# Single replacements in a nanobody against a transcription elongation factor

The target is a transcription elongation factor from Acetobacteraceae.

Target sequence: MSRAFVSEEAEENRASAVPERPVSAHPNLVTPNGLALIDSALASAQAALADTASDDTVRPRRLRDLRYWQARRATAMPIEARTSAPDEVVFGVLVTVKRGRTTSHFRIVGEDEADPAQGLLSYISPLAAALLGAEAGETVEIEGREPVQVLAIDV

Starting nanobody, numbered sequentially rather than by an antibody scheme: QVQLQESGGGLVQAGGSLRLSCTTSGFTRGIYVMSWFRQAPGEEREFVGEIMTNVGITRYADSVKGRFTISRDNAKNTFYLQMNSLKTEDTAVYYCARKKFSSWGSPTDDADPWGQGTQVTVSS

In silico complex, binder last:
């Protein structure tokens, strides 16, 4: 007997009322750290649903979050870490760039690992798209922005 | 204008090897997909394999997995299809084509451009 006398149908209706979390249509490229983050998020979403003390009012959101991480894990495409710097900017590398008088460092990562404040740049972002394939010394252009020069490529 | 040209086709005995090339011109950099297809007489064009550039991941049709390998040259203007352990069933015209990276793994008709093709004939 359910602790809440809420029917299975009522729970489904409550879950459907919570806005669905959109899943990206882009290829789900993940670094080793990105895969670990997805695995951890999936495990946390599962644990949150398994909690017998869970408040009925949060269950729809927890189900939505579970569906999101299940989809991300199922579509994850792990990219192995490189042991040496390549000749061009590729997924997973650390790139040092110069824009105007400012020097910045970015690692090109998957969408779930992205955190611009920490220098983790999603591979689908306009800046990453412009940088991918560039070699050290090259200047790349981004529509509506100052040119960006690649200074270094590291692992 | 992006253009593709296949080369390296020819006659080879079953069990042999052959390397096809797809030379590109007018390409811009970035992430895209380079795909190989083949078409035998009287059949529809079938997927062989593909590589996502600047990431380096590959995938292959089950019929060629373990026998065919896709790679890219250091100058980044040529893609290779290394075909090993060839069978008479591999006889076809082979084409290379470009796809957007969002078309990875999907059946899609937005491959553009296509090469003109190169004939591979495997004799028993």
């Amino acid at each position: 007997m359910s602790r809440a006398f809420v029917s299975e149908e009522a729970e489904e209706n409550r879950a459907s009322a919570v806005p669905e979390r959109p899943v990206s249509a882009h290829p789900n490229l993940v670094t080793p750290n990105g895969l670990a983050l997805i695995d951890s998020a999936l495990a946390s979403a599962q644990a949150a649903l398994a909690d017998t003390a869970s408040d009925d009012t949060v269950r729809p959101r927890r189900l939505r979050d579970l569906r999101y991480w299940q989809a991300r894990r199922a579509t994850a495409m792990p990219i192995e870490a490189r042991t040496s710097a390549p000749d061009e900017v590729v997924f997973g590398v650390l790139v040092t760039v110069k824009r105007g008088r400012t020097t910045s460092h970015f690692r090109i990562v998957g969408e779930d690992e992205a955190d611009p404040a920490q220098g983790l740049l999603s591979y689908i972002s306009p800046l990453a798209a412009a940088l991918l394939g560039a070699e050290a010394g090259e200047t790349v252009e981004i529509e509506g922005r100052e040119p960006v020069q690649v200074l270094a490529i590291d692992v | 204008q992006v253009q593709l040209q296949e080369s390296g086709g020819g006659l080879v005995q079953a069990g042999g090897s052959l390397r096809l090339s797809c030379t590109t011109s007018g390409f811009t950099r970035g992430i895209y997909v380079m795909s190989w297809f083949r078409q035998a007489p009287g059949e529809e064009r079938e997927f062989v394999g593909e590589i996502m550039t600047n990431v380096g991941i590959t995938r292959y049709a089950d019929s060629v997995k373990g026998r065919f390998t896709i790679s890219r040259d250091n100058a980044k203007n040529t893609f290779y299809l290394q075909m090993n352990s060839l069978k008479t069933e591999d006889t076809a015209v082979y084409y290379c084509a470009r796809k957007k990276f969002s078309s990875w793994g999907s059946p899609t008709d937005d491959a553009d451009p296509w090469g003109q093709g190169t004939q591979v004939t495997v004799s028993s």

All structures and binding effects described here are computed predictions, not experimental measurements.

## R29F

In the starting design, our first parent, Arg29 of CDR1 lies against target Gly133 and Ala134 and forms a salt bridge with target Glu138. With phenylalanine there, the mutant is predicted to bind worse. It has no reliable modelled pose, but a neutral ring could not keep the salt bridge, which may explain the drop.

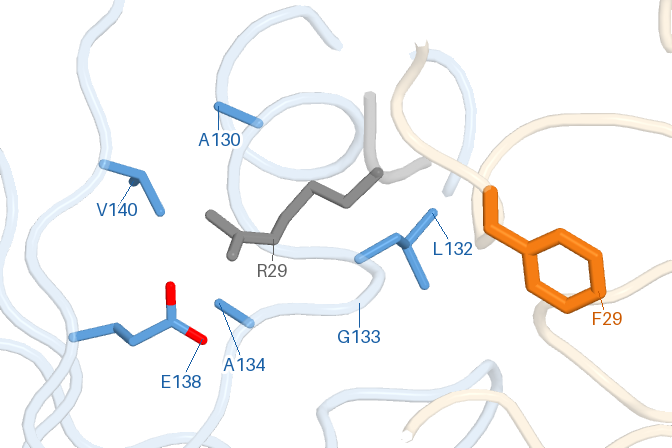
R29F laid onto the parent's pose near target Gly133, Ala134 and Glu138, with the old side chain gray, the new one orange and target residues blue. Dashes in these pictures mark polar contacts in a single prediction; the text counts only contacts that most of the models share.

## R29S

This replacement trades the same arginine, and its reach to target Glu138, for a small polar serine. The mutant scores below the parent. Its placement is uncertain, though serine is probably too short to stand in for arginine, and it has no charge.

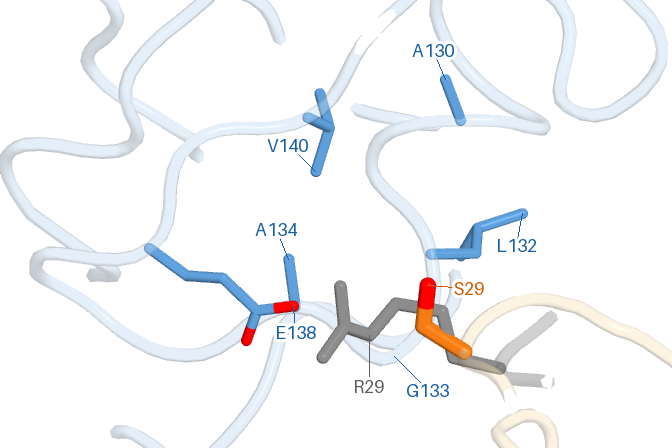
R29S beside target Gly133, Ala134 and Glu138.

## N54L

Asn54 in CDR2 only grazes target residues Glu88 through Phe91, Leu132 and Gly133. The leucine mutant is predicted to bind far better and becomes the parent. Leu54 settles against target Glu88, Val90, Leu132 and Gly133, and its backbone hydrogen-bonds to that of target Phe91. A nonpolar side chain likely suits this partly hydrophobic patch better than an amide, which is costly to pull out of water.

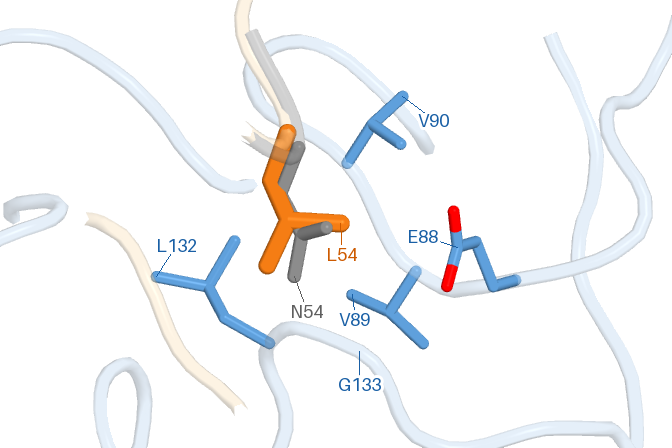
N54L among target Glu88, Val90, Leu132 and Gly133.

## I31M

Ile31 in CDR1, which rests on target Tyr123 and Leu132, becomes methionine. This mutant scores above the parent and takes its place. Met31 keeps the same partners, while contact with target Leu29 passes from binder Met52 to binder Phe101. The contacts give no clear reason for the gain; perhaps a flexible, unbranched chain fits more comfortably.

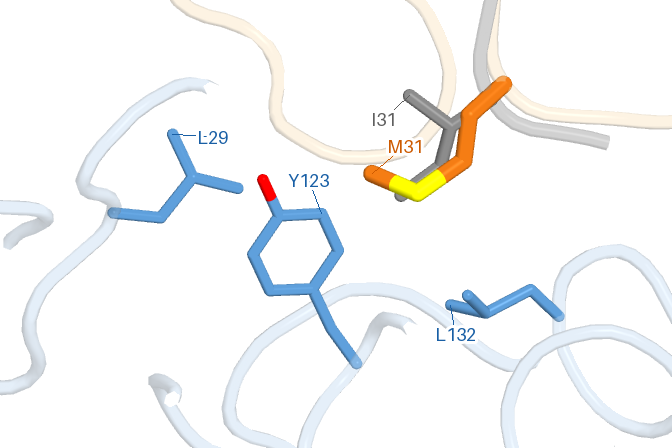
I31M with target Leu29, Tyr123 and Leu132.

## L54I

Binder Leu54, in contact with target Glu88, Val90, Leu132 and Gly133, changes to its isomer isoleucine. The replacement is predicted to be harmful. Ile54 retains only target Leu132 and loses the backbone hydrogen bond to target Phe91, while binder Val55 shifts from target Leu29 to Phe91. Branching closer to the backbone seems to seat the loop less well.

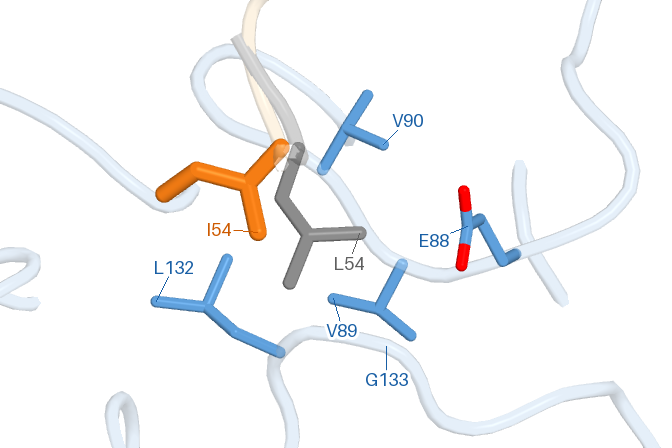
L54I near target Glu88, Val90, Leu132 and Gly133.

## R29P

Proline replaces binder Arg29, which touches target Gly133 and Ala134 and pairs with Glu138. The result scores far below the parent. Pro29 makes no lasting contact with the target, and binder Phe101 trades target Leu29 for Ile124. Beyond removing the salt bridge, proline may force an awkward backbone shape on CDR1.

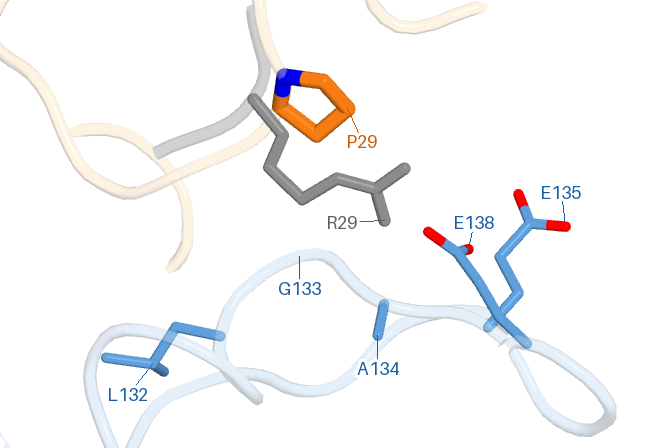
R29P alongside target Gly133, Ala134 and Glu138.

## S102D

Ser102 in CDR3 just brushes target Pro27. With aspartate in its place, the nanobody is predicted to bind far worse. No dependable pose emerges, and serine's slight contact does not explain so large a loss. One possibility is that the short side chain holds its carboxylate where it is poorly solvated.

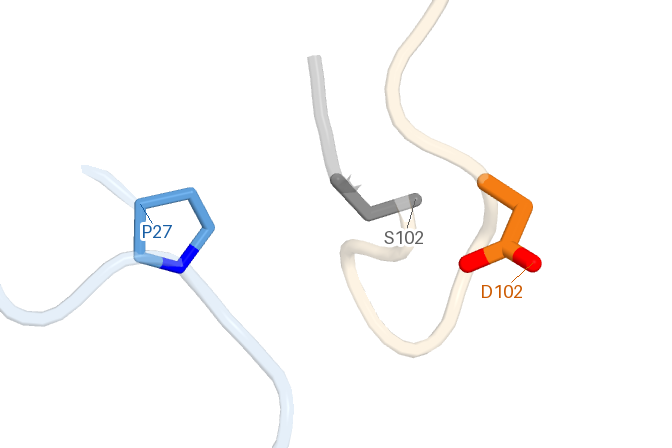
S102D laid onto the parent's pose beside target Pro27.

## F101P

Phe101 in CDR3 spans target Pro27, Leu29 and Tyr123. Replacing it with proline is predicted to be helpful, and the mutant is carried forward. Pro101 touches only target Pro27, while binder Met31 moves off target Leu132 and onto Leu29. Proline may steady CDR3 or leave room for the methionine, so a smaller footprint need not be a disadvantage.

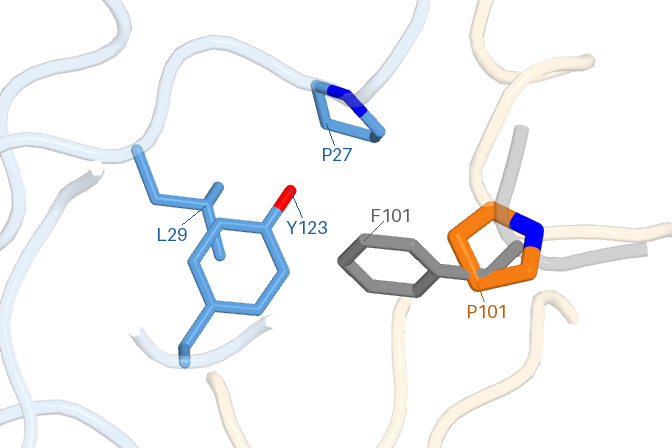
F101P with target Pro27, Leu29 and Tyr123.

## M31F

Binder Met31, now lying on target Leu29 and Tyr123, becomes phenylalanine. This mutant scores far below the parent. Phe31 keeps target Tyr123 but swaps Leu29 for Leu132. Binder Arg29 leaves that leucine and gains a hydrogen bond to the target's Gly133 backbone, while binder Val55 loses its bond to target Arg82. The rigid ring probably unsettles an arrangement that methionine can adapt to.

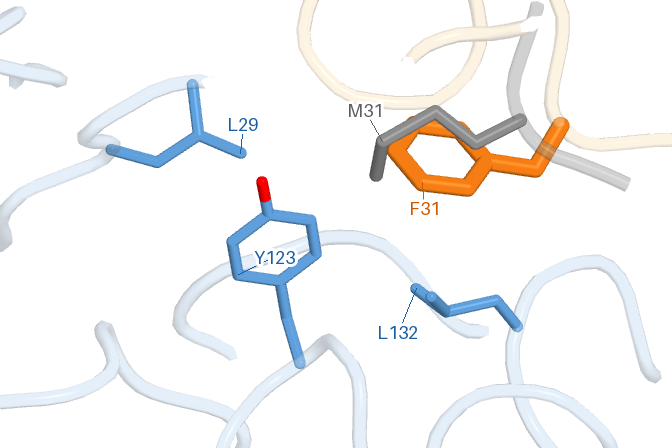
M31F near target Leu29, Tyr123 and Leu132.

## M52V

Met52 in CDR2 leans on target Pro27. When it is shortened to valine, predicted binding is far worse. There is no trustworthy pose to inspect, but a short, branched side chain plausibly cannot cover the distance to the proline ring.

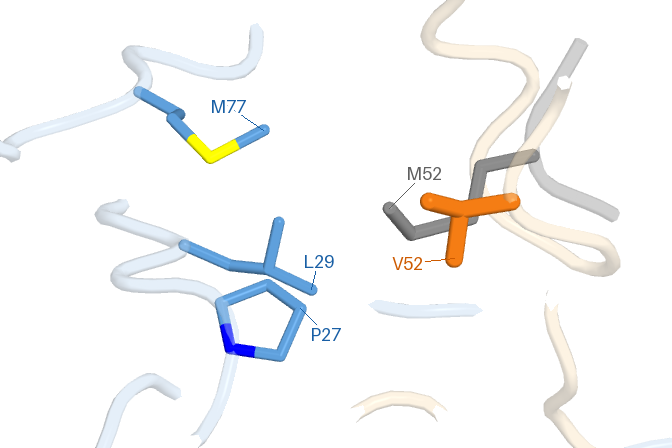
M52V with target Pro27, Leu29 and Met77.

## L54Y

Tyrosine takes over from binder Leu54 in the patch formed by target Glu88, Val90, Leu132 and Gly133. The mutant is predicted to bind worse. Tyr54 preserves the backbone bond to target Phe91 and most of the packing, but loses Val90. A flat ring apparently matches this surface less well than leucine's forked tip.

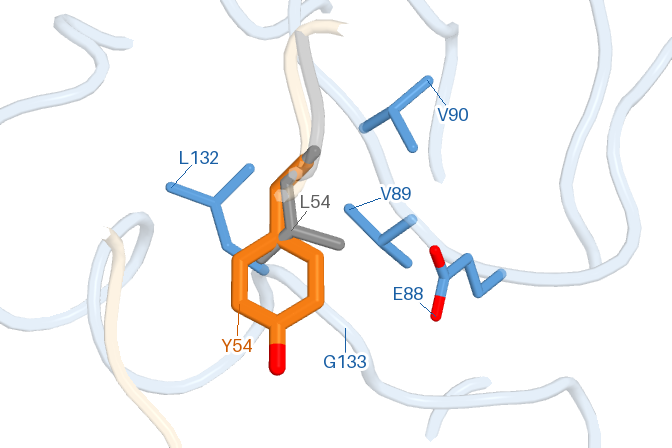
L54Y among target Glu88, Val90, Leu132 and Gly133.

## V55L

Val55 in CDR2 sits against target Leu29 and Ile79, and its backbone hydrogen-bonds to target Arg82. Enlarging it to leucine is predicted to be very harmful. The mutant cannot be placed with confidence. Since both residues are hydrophobic, crowding is the likelier cause.

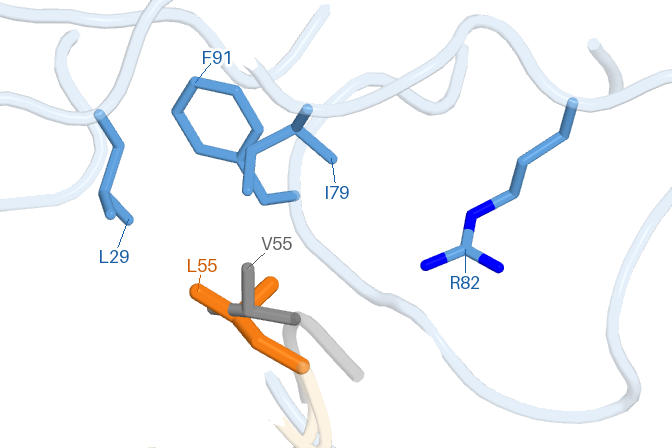
V55L near target Leu29, Ile79, Arg82 and Phe91.

## S102E

Binder Ser102, at the fringe of target Ala25 and Pro27, becomes glutamate. The mutant scores about level with the parent, so serine stays. Glu102 hydrogen-bonds to target His26 and rests on Pro27, gains that may just offset the cost of ordering a long, charged side chain. The contrast with aspartate suggests that geometry matters here more than negative charge alone.

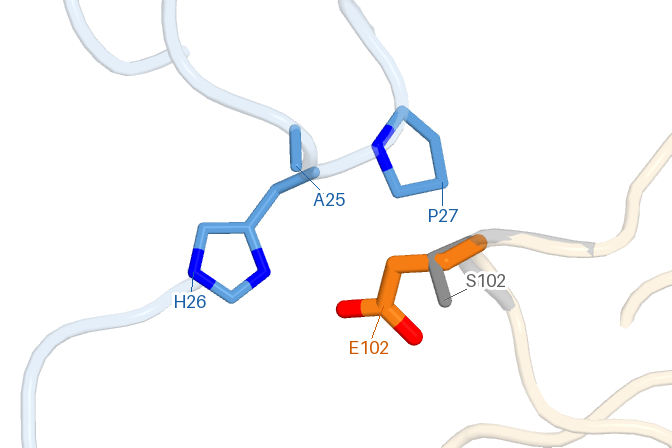
S102E beside target Ala25, His26 and Pro27.

## W104G

Trp104 in CDR3 covers target Met77, and glycine removes its side chain altogether. This mutant is predicted to bind far worse. Gly104 has no stable contact, and binder Val55 loses target Leu29 and Arg82. Binder Ile57 picks up Met77 and binder Ser103 forms a backbone hydrogen bond with target Ala25, but these seem poor substitutes for a large ring that may help orient the whole nanobody.

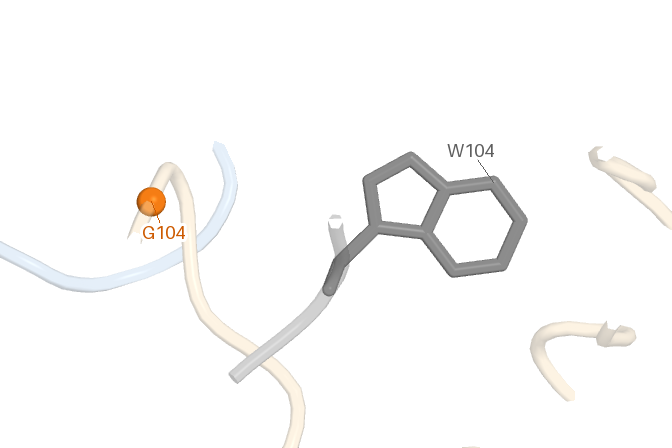
W104G with the parent laid onto the mutant's pose, and no target residue near enough to draw.

## R29Q

Binder Arg29 now runs along target Leu132, Gly133 and Ala134 and still pairs with Glu138. A glutamine in this position scores below the parent. Although fairly long and polar, Gln29 finds no steady partner, which points to a need for arginine's charge, its extra reach or both.

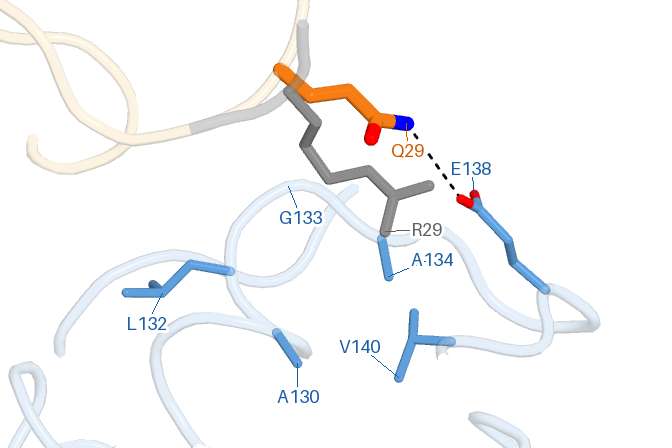
R29Q near target Leu132, Gly133, Ala134 and Glu138.

## V55H

Histidine replaces binder Val55 next to target Leu29, Ile79 and Arg82. The change is predicted to do substantial harm. No convincing pose results, but as with leucine, the side chain is probably too large, and its polarity may add to the cost.

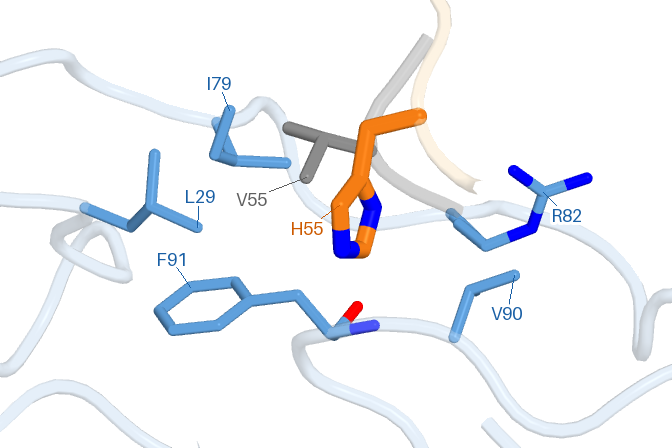
V55H with target Leu29, Ile79, Arg82 and Phe91.

## V55A

Binder Val55 is trimmed to alanine, removing the methyl groups it offers target Leu29 and Ile79. The replacement is predicted to be harmless but no improvement, so the parent keeps valine. Ala55 only skims target Leu29, Ile79, Arg82 and Phe91, while binder Met52 gains contact with Leu29 and may compensate. This position appears to tolerate shrinking much better than growth.

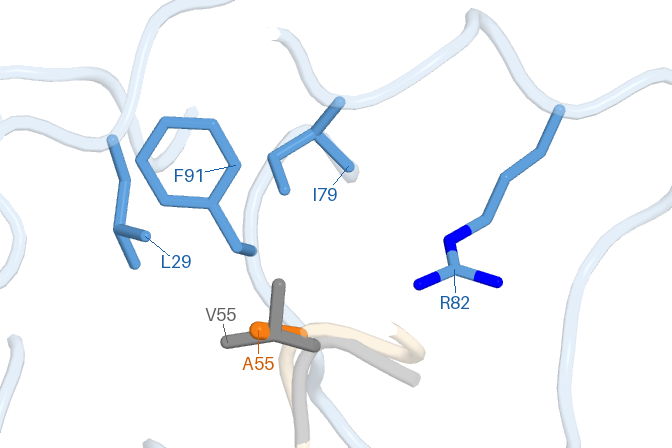
V55A beside target Leu29, Ile79, Arg82 and Phe91.

## L54D

Aspartate replaces binder Leu54, which nestles against target Glu88, Val90, Leu132 and Gly133. The mutant scores far below the parent. Its pose is unresolved, but a carboxylate would likely be unwelcome between hydrophobic side chains and the target's acidic Glu88.

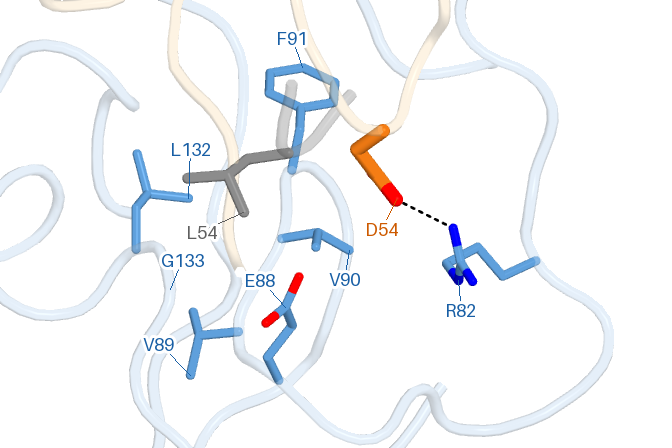
L54D among target Glu88, Val90, Phe91, Leu132 and Gly133.

## N54L+I31M+F101P

The best design in the series carries N54L+I31M+F101P. It is predicted to bind far better than the starting nanobody, and its interface is modelled with confidence.

Final sequence: QVQLQESGGGLVQAGGSLRLSCTTSGFTRGMYVMSWFRQAPGEEREFVGEIMTLVGITRYADSVKGRFTISRDNAKNTFYLQMNSLKTEDTAVYYCARKKPSSWGSPTDDADPWGQGTQVTVSS

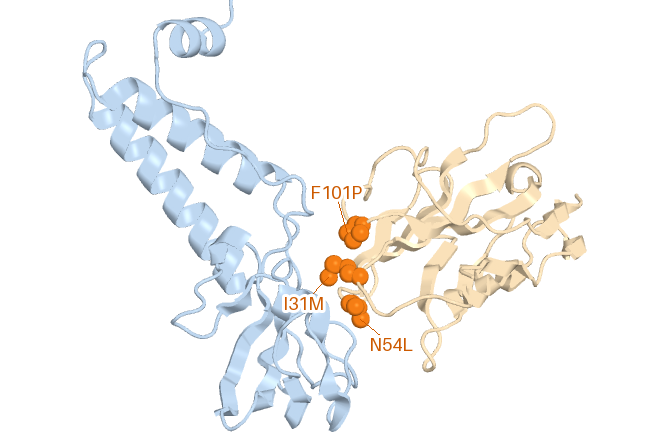
The whole final complex, with the target pale blue, the binder pale orange and the side chains of N54L+I31M+F101P as orange spheres.

## What this target wants from a binder

The predictions favor closely fitted nonpolar side chains, supported by salt bridges. The clearest preference is for leucine at binder position 54, against target Val90 and Leu132, with a backbone hydrogen bond to Phe91. Flexible methionine is favored at binder position 31, over target Leu29 and Tyr123. Binder Met52 and Pro101 cover target Pro27, and binder Trp104 supplies a broad ring for target Met77. Binder position 55 should stay small, as valine or alanine.

Arginine at binder position 29, paired with target Glu138, scores above every alternative tried. The final model also places binder Ile57 on target Ile79 and binder Lys76 in a salt bridge with target Asp87, though no mutant tests either.

On the binder, the predictions argue against giving up Arg29, putting phenylalanine at 31, shortening Met52, stripping Trp104, adding bulk at 55, or placing aspartate at 54 or 102. Even conservative swaps deserve caution: leucine and isoleucine at 54, like aspartate and glutamate at 102, share their chemistry yet differ in predicted binding.